# Antibody recognition of a helix and its flanking strands on a head-tail joining protein

## The covered surface

The surface that the antibody covers is a helix with an acidic, partly greasy face, together with neighbouring strands that mix charged, polar and hydrophobic side chains. It belongs to a head-tail joining protein from *Stenotrophomonas*, of which the chain below may be a single domain. Proteins of this class help connect the head of a bacteriophage to its tail.

Target: MSDADMAFADLHVDLFEVFGRDGTVRRGSADAVPVRVVIEQGVERYGTNGEVVATVTVLSFMSSQWVPSAGDVVAVGAWIKKVEVLDSDDGFVAKAVMYG

Starting Fv, VH then VL: VH: EVQLQESGPGLVQPSQSLSITCTVSGFSLTSHAIHWVRQSPGKGLEWLGVILSTGETYYNAAFISRLSISKDNSKSQVFFKMNSLQTNDTAIYFCVRLDKKNGGLVYWGQGTLVTVSA VL: DVLMTQTPLSLPVSLGDQASISCRSSQTDELLKSNNDLEWYLQKPGQSPKLLIYKVSNRASGVPDRFSGSGSGTDFTLKISRVEAADLGVYYCFQKYDFQATFGGGTKLEIK

In silico complex, binder last:
């Protein structure tokens, strides 16, 4: 890992330190593991005409910690949501759309 | 050793802009966020905003229309600018860094008093 | 917007008393009720604020065990089991939510 890659990884850790929430993630019957996530509720998705076609919850994960897959269950205290789909992963931050 | 130091104008007239420079040492702005907090007799502590290591900014919604935070990583400086000052903006202004172990606001500058008076 | 209401605004005590300070969030969002990033700070005159408690109930390094934090949802409490002179000052709660952060209004702990 280059010095630039280490510095870039540190930048993404900073986002999670400031606005992240501690929780757990579980896949299938495996034991839940600790994870720190950034949670955005009410994220609008737009159609080709600029109209809102959906409002979703998006969770961001540090890719070094966890890359979400459909069916993963995330808990932040009593707040519990299931991953619907992996939205993006740039190698540092993985974003998932959550079921309502 | 982690240090932060604010440098500001002291006295500002109403309707003018406030500029404060936070100079940091003992860590890099490319790996740490800098928060801004002020303290006034009327409202106590108020969180004003943050600039992340990436340069992304988040502001207290009450201040977003008149607040701008920027930085120069190579100079280890963070710049705080607030427009349209009023007398109730009189306060001690702090730049602050988190402790990565606990996530709390642990490393504070000494603060700089800004007085808004005609 | 999250409003953090602290009660009481002023808490007069005798040394050795137990003190209890309350912090309540105005938000009813279910995610906020699961928030575990609530912090407590003490500011003594002429000093910067000092972290006492992070993540609701964890004492920061060097903080005596007579300080304890508790709570969940929208209601949080800081307790001091035996107040000492060094504990006098203004206490603030602090919470981050939805890319905002908010201090409570403060509680002054002072001698009767």
């Amino acid at each position: 890992m280059s010095d630039a890659d280490m510095a870039f990884a540190d930048l993404h850790v900073d986002l999670f330190e400031v606005f992240g929430r501690d929780g757990t993630v579980r896949r299938g019957s495996a034991d839940a593991v600790p994870v720190r996530v950034v949670i955005e509720q009410g994220v609008e998705r737009y159609g080709t005409n600029g109209e809102v076609v959906a409002t979703v919850t998006v969770l961001s994960f540090m890719s070094s910690q966890w890359v979400p897959s459909a069916g993963d269950v995330v808990a932040v205290g009593a707040w519990i949501k299931k991953v619907e789909v992996l939205d993006s992963d740039d190698g540092f931050v993985a974003k998932a759309v959550m079921y309502g | 050793e982690v240090q932060l130091q604010e440098s500001g104008p002291g006295l500002v007239q109403p309707s003018q802009s406030l500029s404060i420079t936070c100079t940091v040492s003992g860590f890099s702005l490319t790996s740490h966020a800098i928060h801004w907090v002020r303290q006034s007799p009327g409202k106590g502590l108020e969180w004003l905003g943050v600039i992340l290591s990436t340069g992304e900014t988040y502001y207290n919604a009450a201040f977003i229309s008149r607040l701008s935070i920027s930085k120069d990583n190579s100079k280890s400086q963070v710049f705080f600018k607030m427009n349209s000052l009023q007398t109730n903006d009189t306060a001690i202004y702090f730049c602050v860094r988190l402790d990565k172990k606990n996530g709390g606001l642990v490393y504070w500058g000494q603060g700089t008093l800004v007085t808004v008076s005609a | 917007d999250v409003l953090m209401t602290q009660t009481p605004l002023s808490l007069p005590v005798s040394l050795g008393d137990q003190a209890s300070i309350s912090c309540r969030s105005s938000q009813t969002d279910e995610l906020l009720k699961s928030n575990n990033d609530l912090e407590w700070y003490l500011q003594k005159p002429g000093q910067s604020p000092k972290l006492l408690i992070y993540k609701v109930s964890n004492r920061a390094s060097g903080v005596p065990d007579r300080f304890s934090g508790s709570g969940s949802g929208t209601d949080f409490t800081l307790k001091i089991s035996r107040v000492e002179a060094a504990d006098l000052g203004v206490y603030y709660c602090f919470q981050k939510y939805d890319f905002q952060a908010t201090f409570g209004g403060g509680t002054k702990l002072e001698i009767k």

Residues are numbered sequentially along each chain, not by an antibody scheme. Structures and outcomes alike are computed, not measured: each verdict on binding is a prediction that rests on how favourable a modelled interface appears.

In the starting model, VH covers the helix. Val50, Leu52, Thr54, Tyr58 and Leu98 lie against target Leu11, Leu15, Val18 and Phe19, while Ser53 bonds to Asp14 and Lys100 pairs with Glu17. VL covers the strands: Leu31 sits among Ile39, Gln41 and Trp79, Lys55 pairs with Asp22, and Phe99 reaches Phe19, Val38 and Glu40. This Fv is the first template, and each mutant is compared with the template current at that point.

## The helix and its border: CDR-H3, CDR-H2 and CDR-L3

The first mutant carries VH Gly103→His, in CDR-H3. Gly103 has no steady contact with the target. Predicted affinity is essentially unchanged, and the template stays as it is. His103 now rests against target Glu17 and Arg36, but these added contacts probably lie at the rim and contribute little.

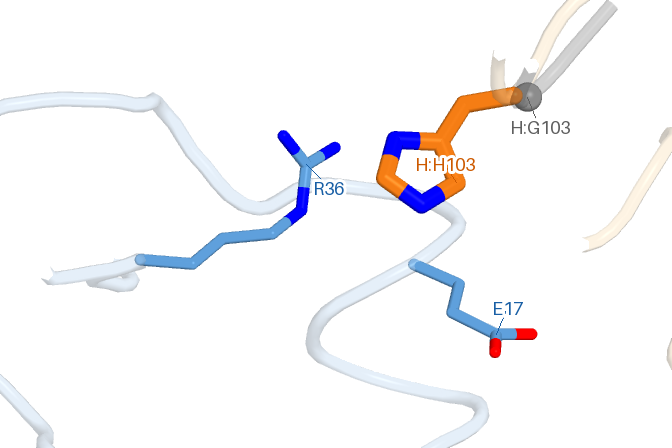
VH Gly103→His, with the old side chain in gray, the new one in orange and target residues Glu17 and Arg36 in blue. In every panel, a dashed line is a polar contact in that particular model; the description keeps to bonds found in a majority of the models.

The next mutant combines VH Ser53→Gln, in CDR-H2, with VL Asp29→Glu, in CDR-L1. Ser53 hydrogen-bonds to target Asp14 through both its backbone and its side chain, and its side chain also bonds to the backbone of Leu11. VL Asp29 only grazes Gln41. The pair is disfavored by the calculation and is not kept. Gln53 bonds to the backbone of Asp10 and Leu11 but loses both hydrogen bonds to Asp14, and Glu29 still only grazes Gln41. The longer Gln side chain may fit less well beside Asp14, though the two mutations cannot be separated.

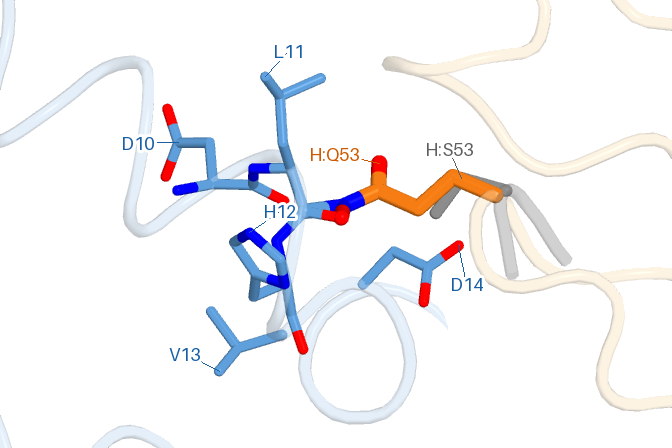
VH Ser53→Gln beside target residues Asp10, Leu11, His12, Val13 and Asp14.

VL Tyr97→Trp alters CDR-L3, where Tyr97 makes only marginal contact with target Arg21 and Gln41. The calculation finds no meaningful difference, and the template is retained. Trp97 keeps a slight contact with Arg21 alone. Exchanging one large aromatic side chain for another probably matters little where the target is so lightly touched.

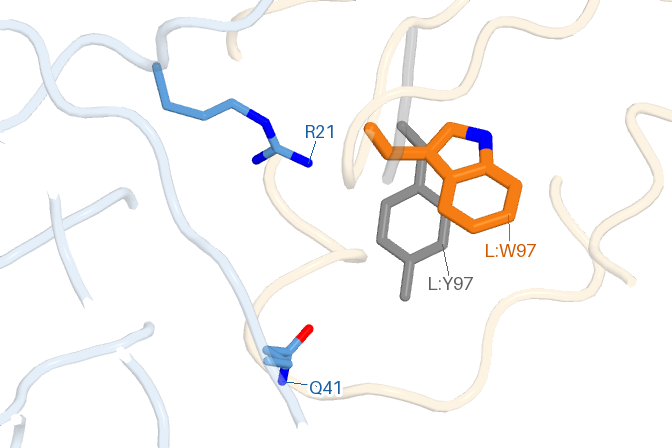
VL Tyr97→Trp near target residues Arg21 and Gln41.

## The greasy side of the helix: CDR-H2 and CDR-H1

The following mutant joins VH Leu52→His to VL Asp98→Ser. Leu52 lies against target Leu15 and Val18, whereas VL Asp98 has no steady contact. This mutant is expected to be a far weaker binder, and the template stands. The model no longer places the complex reliably, so there are no new contacts to interpret. Putting a polar imidazole where Leu meets aliphatic side chains is a plausible cause, but the accompanying VL mutation keeps the blame shared.

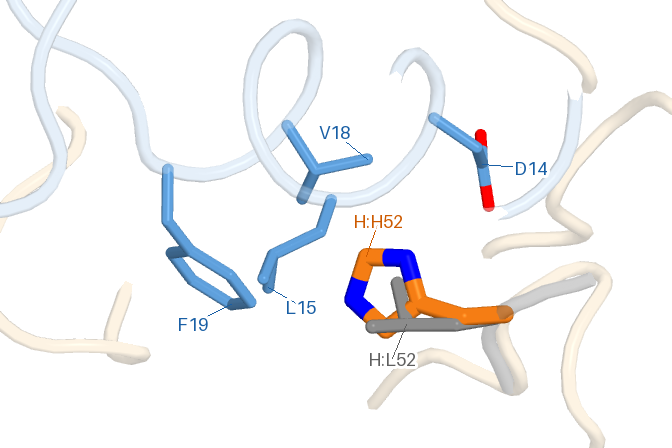
VH Leu52→His, laid onto the earlier design's pose, with target residues Asp14, Leu15, Val18 and Phe19.

VH Ser31→Asn lies in CDR-H1, where Ser31 makes a faint contact with target Asp10. Predicted affinity holds level, and Ser31 remains in the template. Asn31 has no steady contact at all. One small polar residue has replaced another at the margin, which probably explains the indifference.

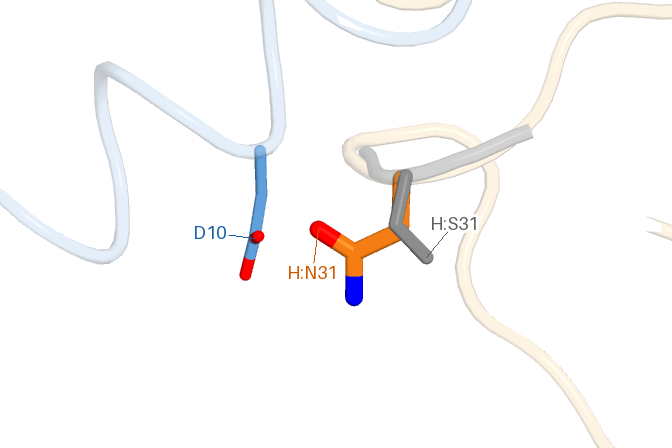
VH Ser31→Asn near target residue Asp10.

VH Val50→Phe changes a CDR-H2 residue that rests against target Phe19. The mutation is expected to hurt binding severely, so the template keeps Val50. Again the model offers no trustworthy placement of the complex. Phe is much larger than Val, and the likely reason is that this site has no room for it.

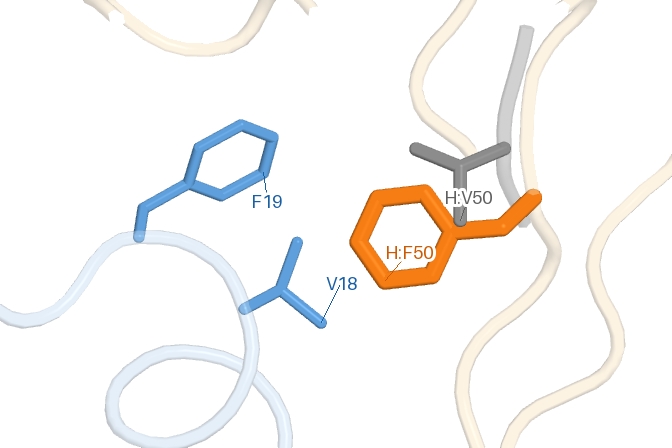
VH Val50→Phe with target residues Val18 and Phe19.

## The acidic helix and the arginine strand: CDR-H3 and CDR-L1

VH Lys100→Arg is paired with VL Asp98→Gly. Lys100 lies along target Glu17 and forms a salt bridge with it, while VL Asp98 has no steady contact. The calculation favors this mutant, and both mutations enter the template. Arg100 preserves the contact and the salt bridge, and Gly98 grazes Phe19. Nearby, VH His35 and VL Lys96 now rest against Val18. Arg is well suited to pairing with a carboxylate, and losing an acidic VL side chain may also help, but the gain belongs to the pair.

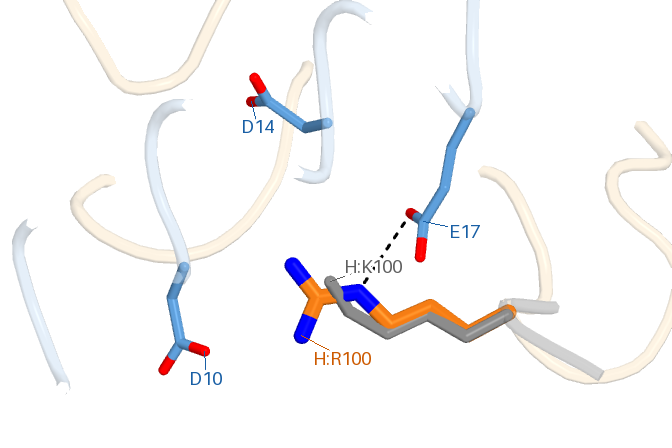
VH Lys100→Arg with target residues Asp10, Asp14 and Glu17.

On this new template, a mutant brings together VL Asp29→Glu and VL Asn35→Trp, both in CDR-L1. Asp29 grazes target Gln41, and Asn35 makes only slight contact with Arg21. Predicted affinity decreases, and neither mutation is kept. Trp35 does lie more fully against Arg21, while Glu29 loses its steady contact. The bulk of Trp may disturb the loop, but the companion mutation leaves this open.

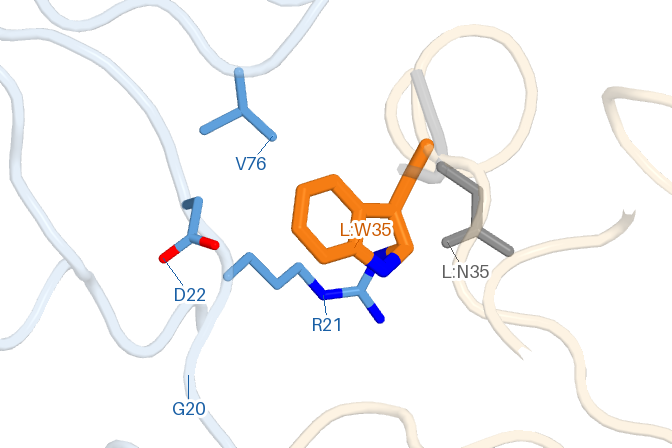
VL Asn35→Trp with target residues Gly20, Arg21, Asp22 and Val76.

VH Gly103→His returns alone, now in the presence of Arg100 and VL Gly98. As before, Gly103 has no steady target contact. The outcome is neutral once more, and the template keeps Gly103. His103 rests against Glu17 and Arg36 and hydrogen-bonds to Arg36. Even with that bond, the contact seems too peripheral to shift the prediction.

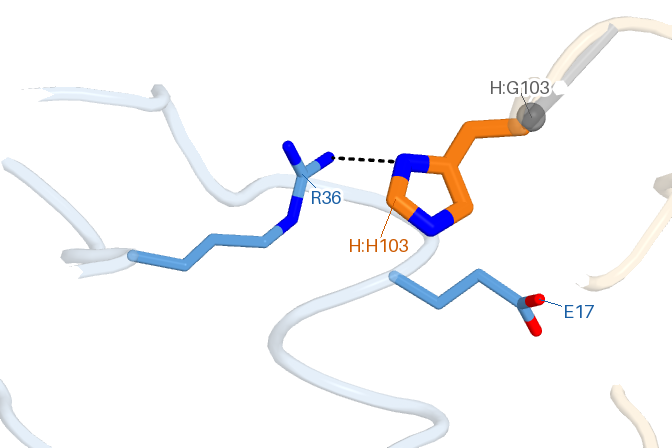
VH Gly103→His on the later template, with target residues Glu17 and Arg36.

## The strand face: CDR-L1, CDR-L2 and CDR-L3

VL Leu31→Tyr is combined with VL Lys96→Pro. Leu31 nestles among target Ile39, Gln41 and Trp79. The Lys96 side chain bonds to the backbone of Val18 and lies against that residue, though its charge sits close to that of Arg36. The double mutant is expected to be a weaker binder and is set aside. Tyr31 keeps Ile39 and Gln41 but loses Trp79. Pro96 contacts Phe19 and bonds to Arg21 through its backbone. Proline cannot replace the bond made by the lysine side chain, which may account for part of the loss.

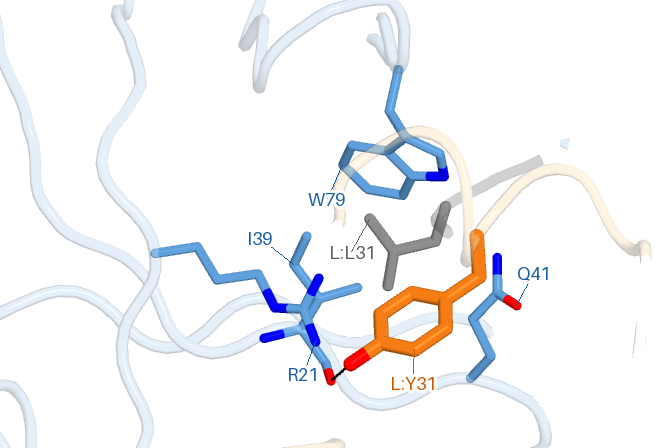
VL Leu31→Tyr with target residues Arg21, Ile39, Gln41 and Trp79.

In the next mutant, VH Gly103→His accompanies VL Phe99→Leu. Gly103 is without steady contact, and Phe99 touches target Phe19, Val38 and Glu40. The calculation separates this mutant from the template by no clear margin, so neither mutation is carried forward. His103 reaches Glu17 and Arg36, while Leu99 holds Phe19 and Glu40 but gives up Val38. Leu is still hydrophobic, which may be why the smaller side chain is tolerated.

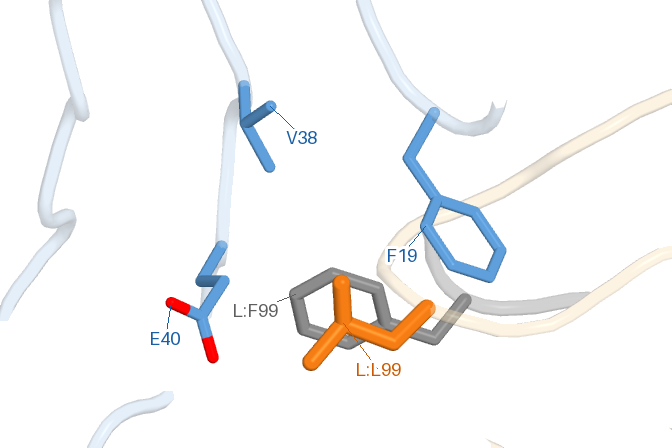
VL Phe99→Leu with target residues Phe19, Val38 and Glu40.

VH Gly103→His appears again, this time with VL Ser34→Ala. Gly103 still lacks a steady contact. Ser34 bonds to target Arg21 through its backbone, and its side chain bonds to the backbone of Val76, Ala78 and Trp79. This mutant is expected to be a stronger binder, and both mutations join the template. His103 contacts Glu17 and Arg36 as before. Ala34 keeps its backbone bond to Arg21 and lies against Val76 and Trp79, while neighbouring VL Lys33 forms backbone bonds with Ala78 and Trp79. Because His103 alone is neutral on the same template, the improvement points to Ala34, whose small nonpolar side chain probably suits these hydrophobic neighbours.

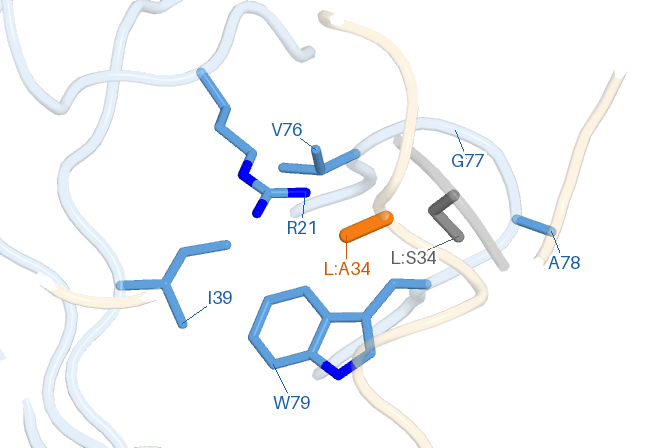
VL Ser34→Ala with target residues Arg21, Ile39, Val76, Gly77, Ala78 and Trp79.

VL Asp37→Glu and VL Lys55→Tyr are made together. Asp37 has no steady contact, and Lys55, in CDR-L2, forms a salt bridge with target Asp22. The pair is disfavored, and the template is unchanged. Glu37 gains a salt bridge with Arg36, but Tyr55 only skims Asp22 and Arg36, and VH His103 loses its contacts. Tyr carries no charge with which to answer Asp22, a likely cost that the new pairing does not appear to repay.

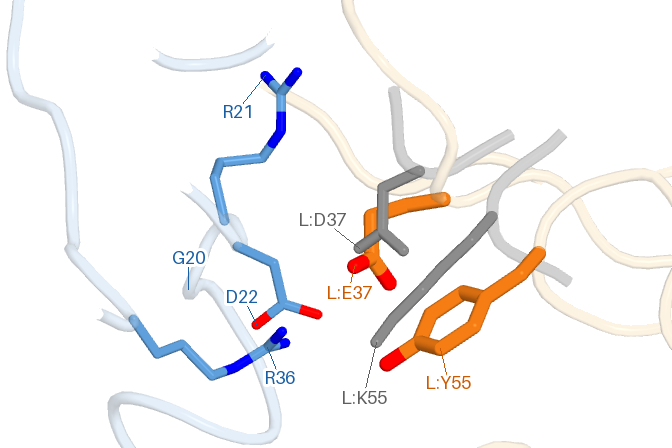
VL Asp37→Glu and VL Lys55→Tyr with target residues Gly20, Arg21, Asp22 and Arg36.

VL Asn36→Glu stands alone. The Asn36 side chain hydrogen-bonds to the backbone of target Asp22. Predicted affinity falls, and Asn36 stays. Glu36 loses that bond and only brushes Arg21, and the backbone bonds of VL Lys33 to Ala78 and Trp79 disappear as well. A negative charge close to Asp22 is probably unwelcome.

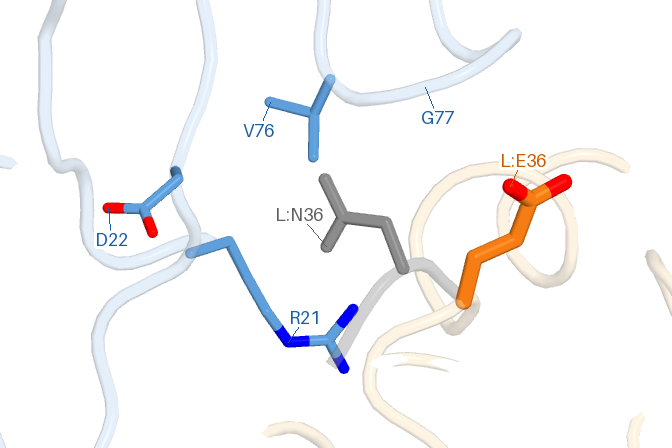
VL Asn36→Glu with target residues Arg21, Asp22, Val76 and Gly77.

The next mutant unites VL Leu31→Asp with VL Phe99→Tyr. Leu31 sits against target Ile39, Gln41 and Trp79, and Phe99 against Phe19, Val38 and Glu40. The calculation places it below the template, which therefore stays. Asp31 gains a salt bridge with Lys81 and a hydrogen bond to Gln41 but loses Ile39, and Tyr99 adds Leu15 to the contacts of Phe99. A charged side chain in a largely hydrophobic setting may cost more than its new bonds return, although the two mutations remain entangled.

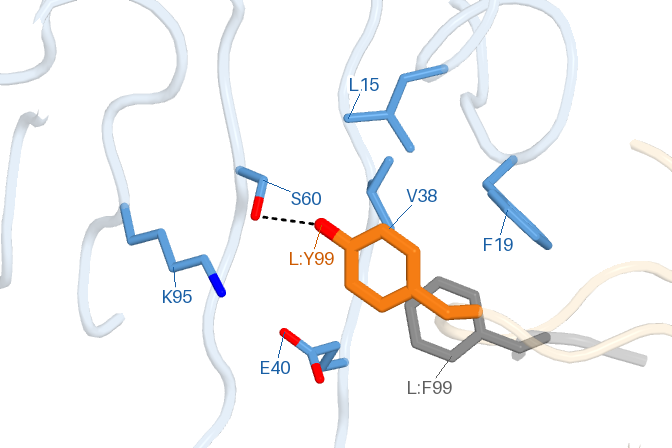
VL Phe99→Tyr with target residues Leu15, Phe19, Val38, Glu40, Ser60 and Lys95.

## Charge along the heavy chain: CDR-H3 and CDR-H2

VH Arg100→Ser tests the residue that lies along target Glu17 and forms a salt bridge with it. The mutation is expected to hurt, and Arg100 is retained. Ser100 hardly meets Glu17, although VH Leu98 moves into contact with it. Loss of the positive charge opposite Glu17 is the likely reason.

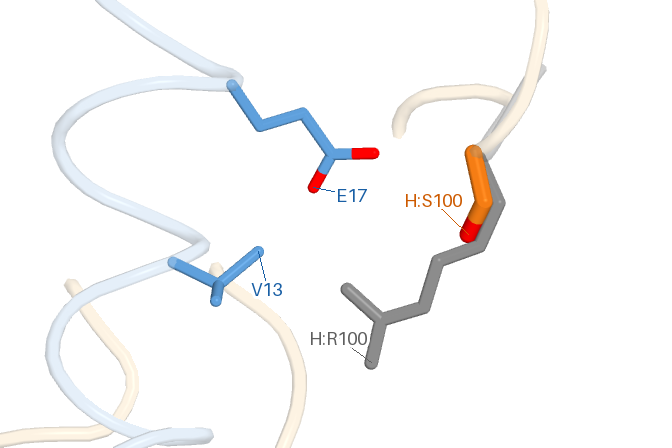
VH Arg100→Ser with target residues Val13 and Glu17.

VH Glu56→Thr changes a CDR-H2 residue that has no steady contact with the target. Predicted affinity increases, and Thr56 enters the template. Thr56 makes no steady contact either, and the only listed change is that VH Leu98 now touches Glu17. The contacts therefore do not explain the gain. Removing a negative charge from a loop that faces an acidic helix may ease repulsion at a distance.

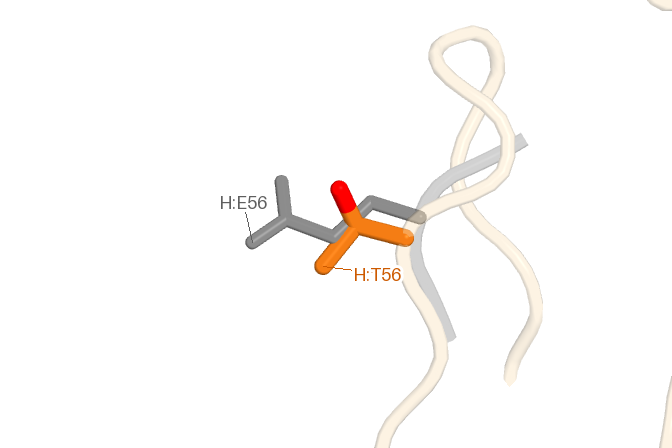
VH Glu56→Thr, with no target residue close enough to be drawn.

## The final template and what the surface asks for

The last template is the best of the series. It differs from the starting Fv by VH Glu56→Thr, Lys100→Arg and Gly103→His and by VL Ser34→Ala and Asp98→Gly, and its predicted improvement over that start is large.

Final Fv, VH then VL: VH: EVQLQESGPGLVQPSQSLSITCTVSGFSLTSHAIHWVRQSPGKGLEWLGVILSTGTTYYNAAFISRLSISKDNSKSQVFFKMNSLQTNDTAIYFCVRLDRKNHGLVYWGQGTLVTVSA VL: DVLMTQTPLSLPVSLGDQASISCRSSQTDELLKANNDLEWYLQKPGQSPKLLIYKVSNRASGVPDRFSGSGSGTDFTLKISRVEAADLGVYYCFQKYGFQATFGGGTKLEIK

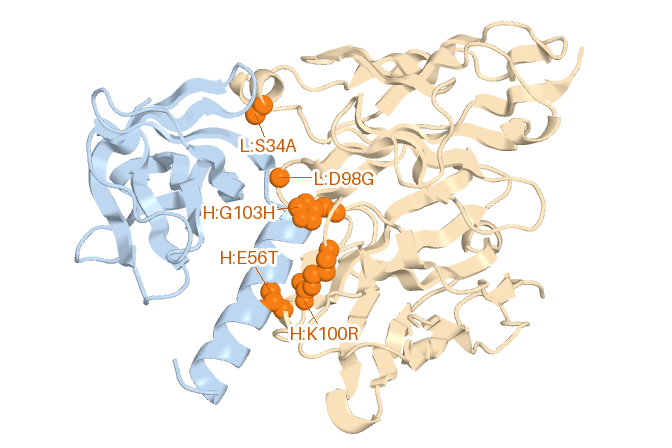
The whole final complex, with the target in pale blue, the binder in pale orange and the side chains that differ from the start as orange spheres.

On the helix, the predictions favor compact hydrophobic side chains in CDR-H2. Val50 suits Phe19 where Phe does not, and Leu52 beside Leu15 and Val18 is best left aliphatic, though its one replacement was tested with a second mutation. Ser53, bonded to Asp14, appears preferable to Gln, with the same reservation. Position 100 of VH wants a positive charge opposite Glu17: Ser is clearly disfavored, while the advantage of Arg over Lys is not isolated from VL Gly98. Thr is preferred to Glu at VH 56, even without direct contact.

On the strands, small, nonpolar Ala34 is favored near Val76 and Trp79, and Asn36 is preferred to an acidic residue beside Asp22. The predictions also lean towards keeping Leu31 against Ile39 and Trp79, Lys55 opposite Asp22, and Lys96 at the Val18 backbone, but every alternative there came with a partner. Position 99 tolerates Leu in place of Phe, while the case against Tyr is unresolved. VH 31, VH 103 and VL 97 appear permissive to the changes tried.

What to avoid, on these predictions, is excess bulk against Phe19, loss of positive charge opposite Glu17, and new negative charge near Asp22. New contacts alone are a poor guide, since several mutants gain them without any predicted benefit.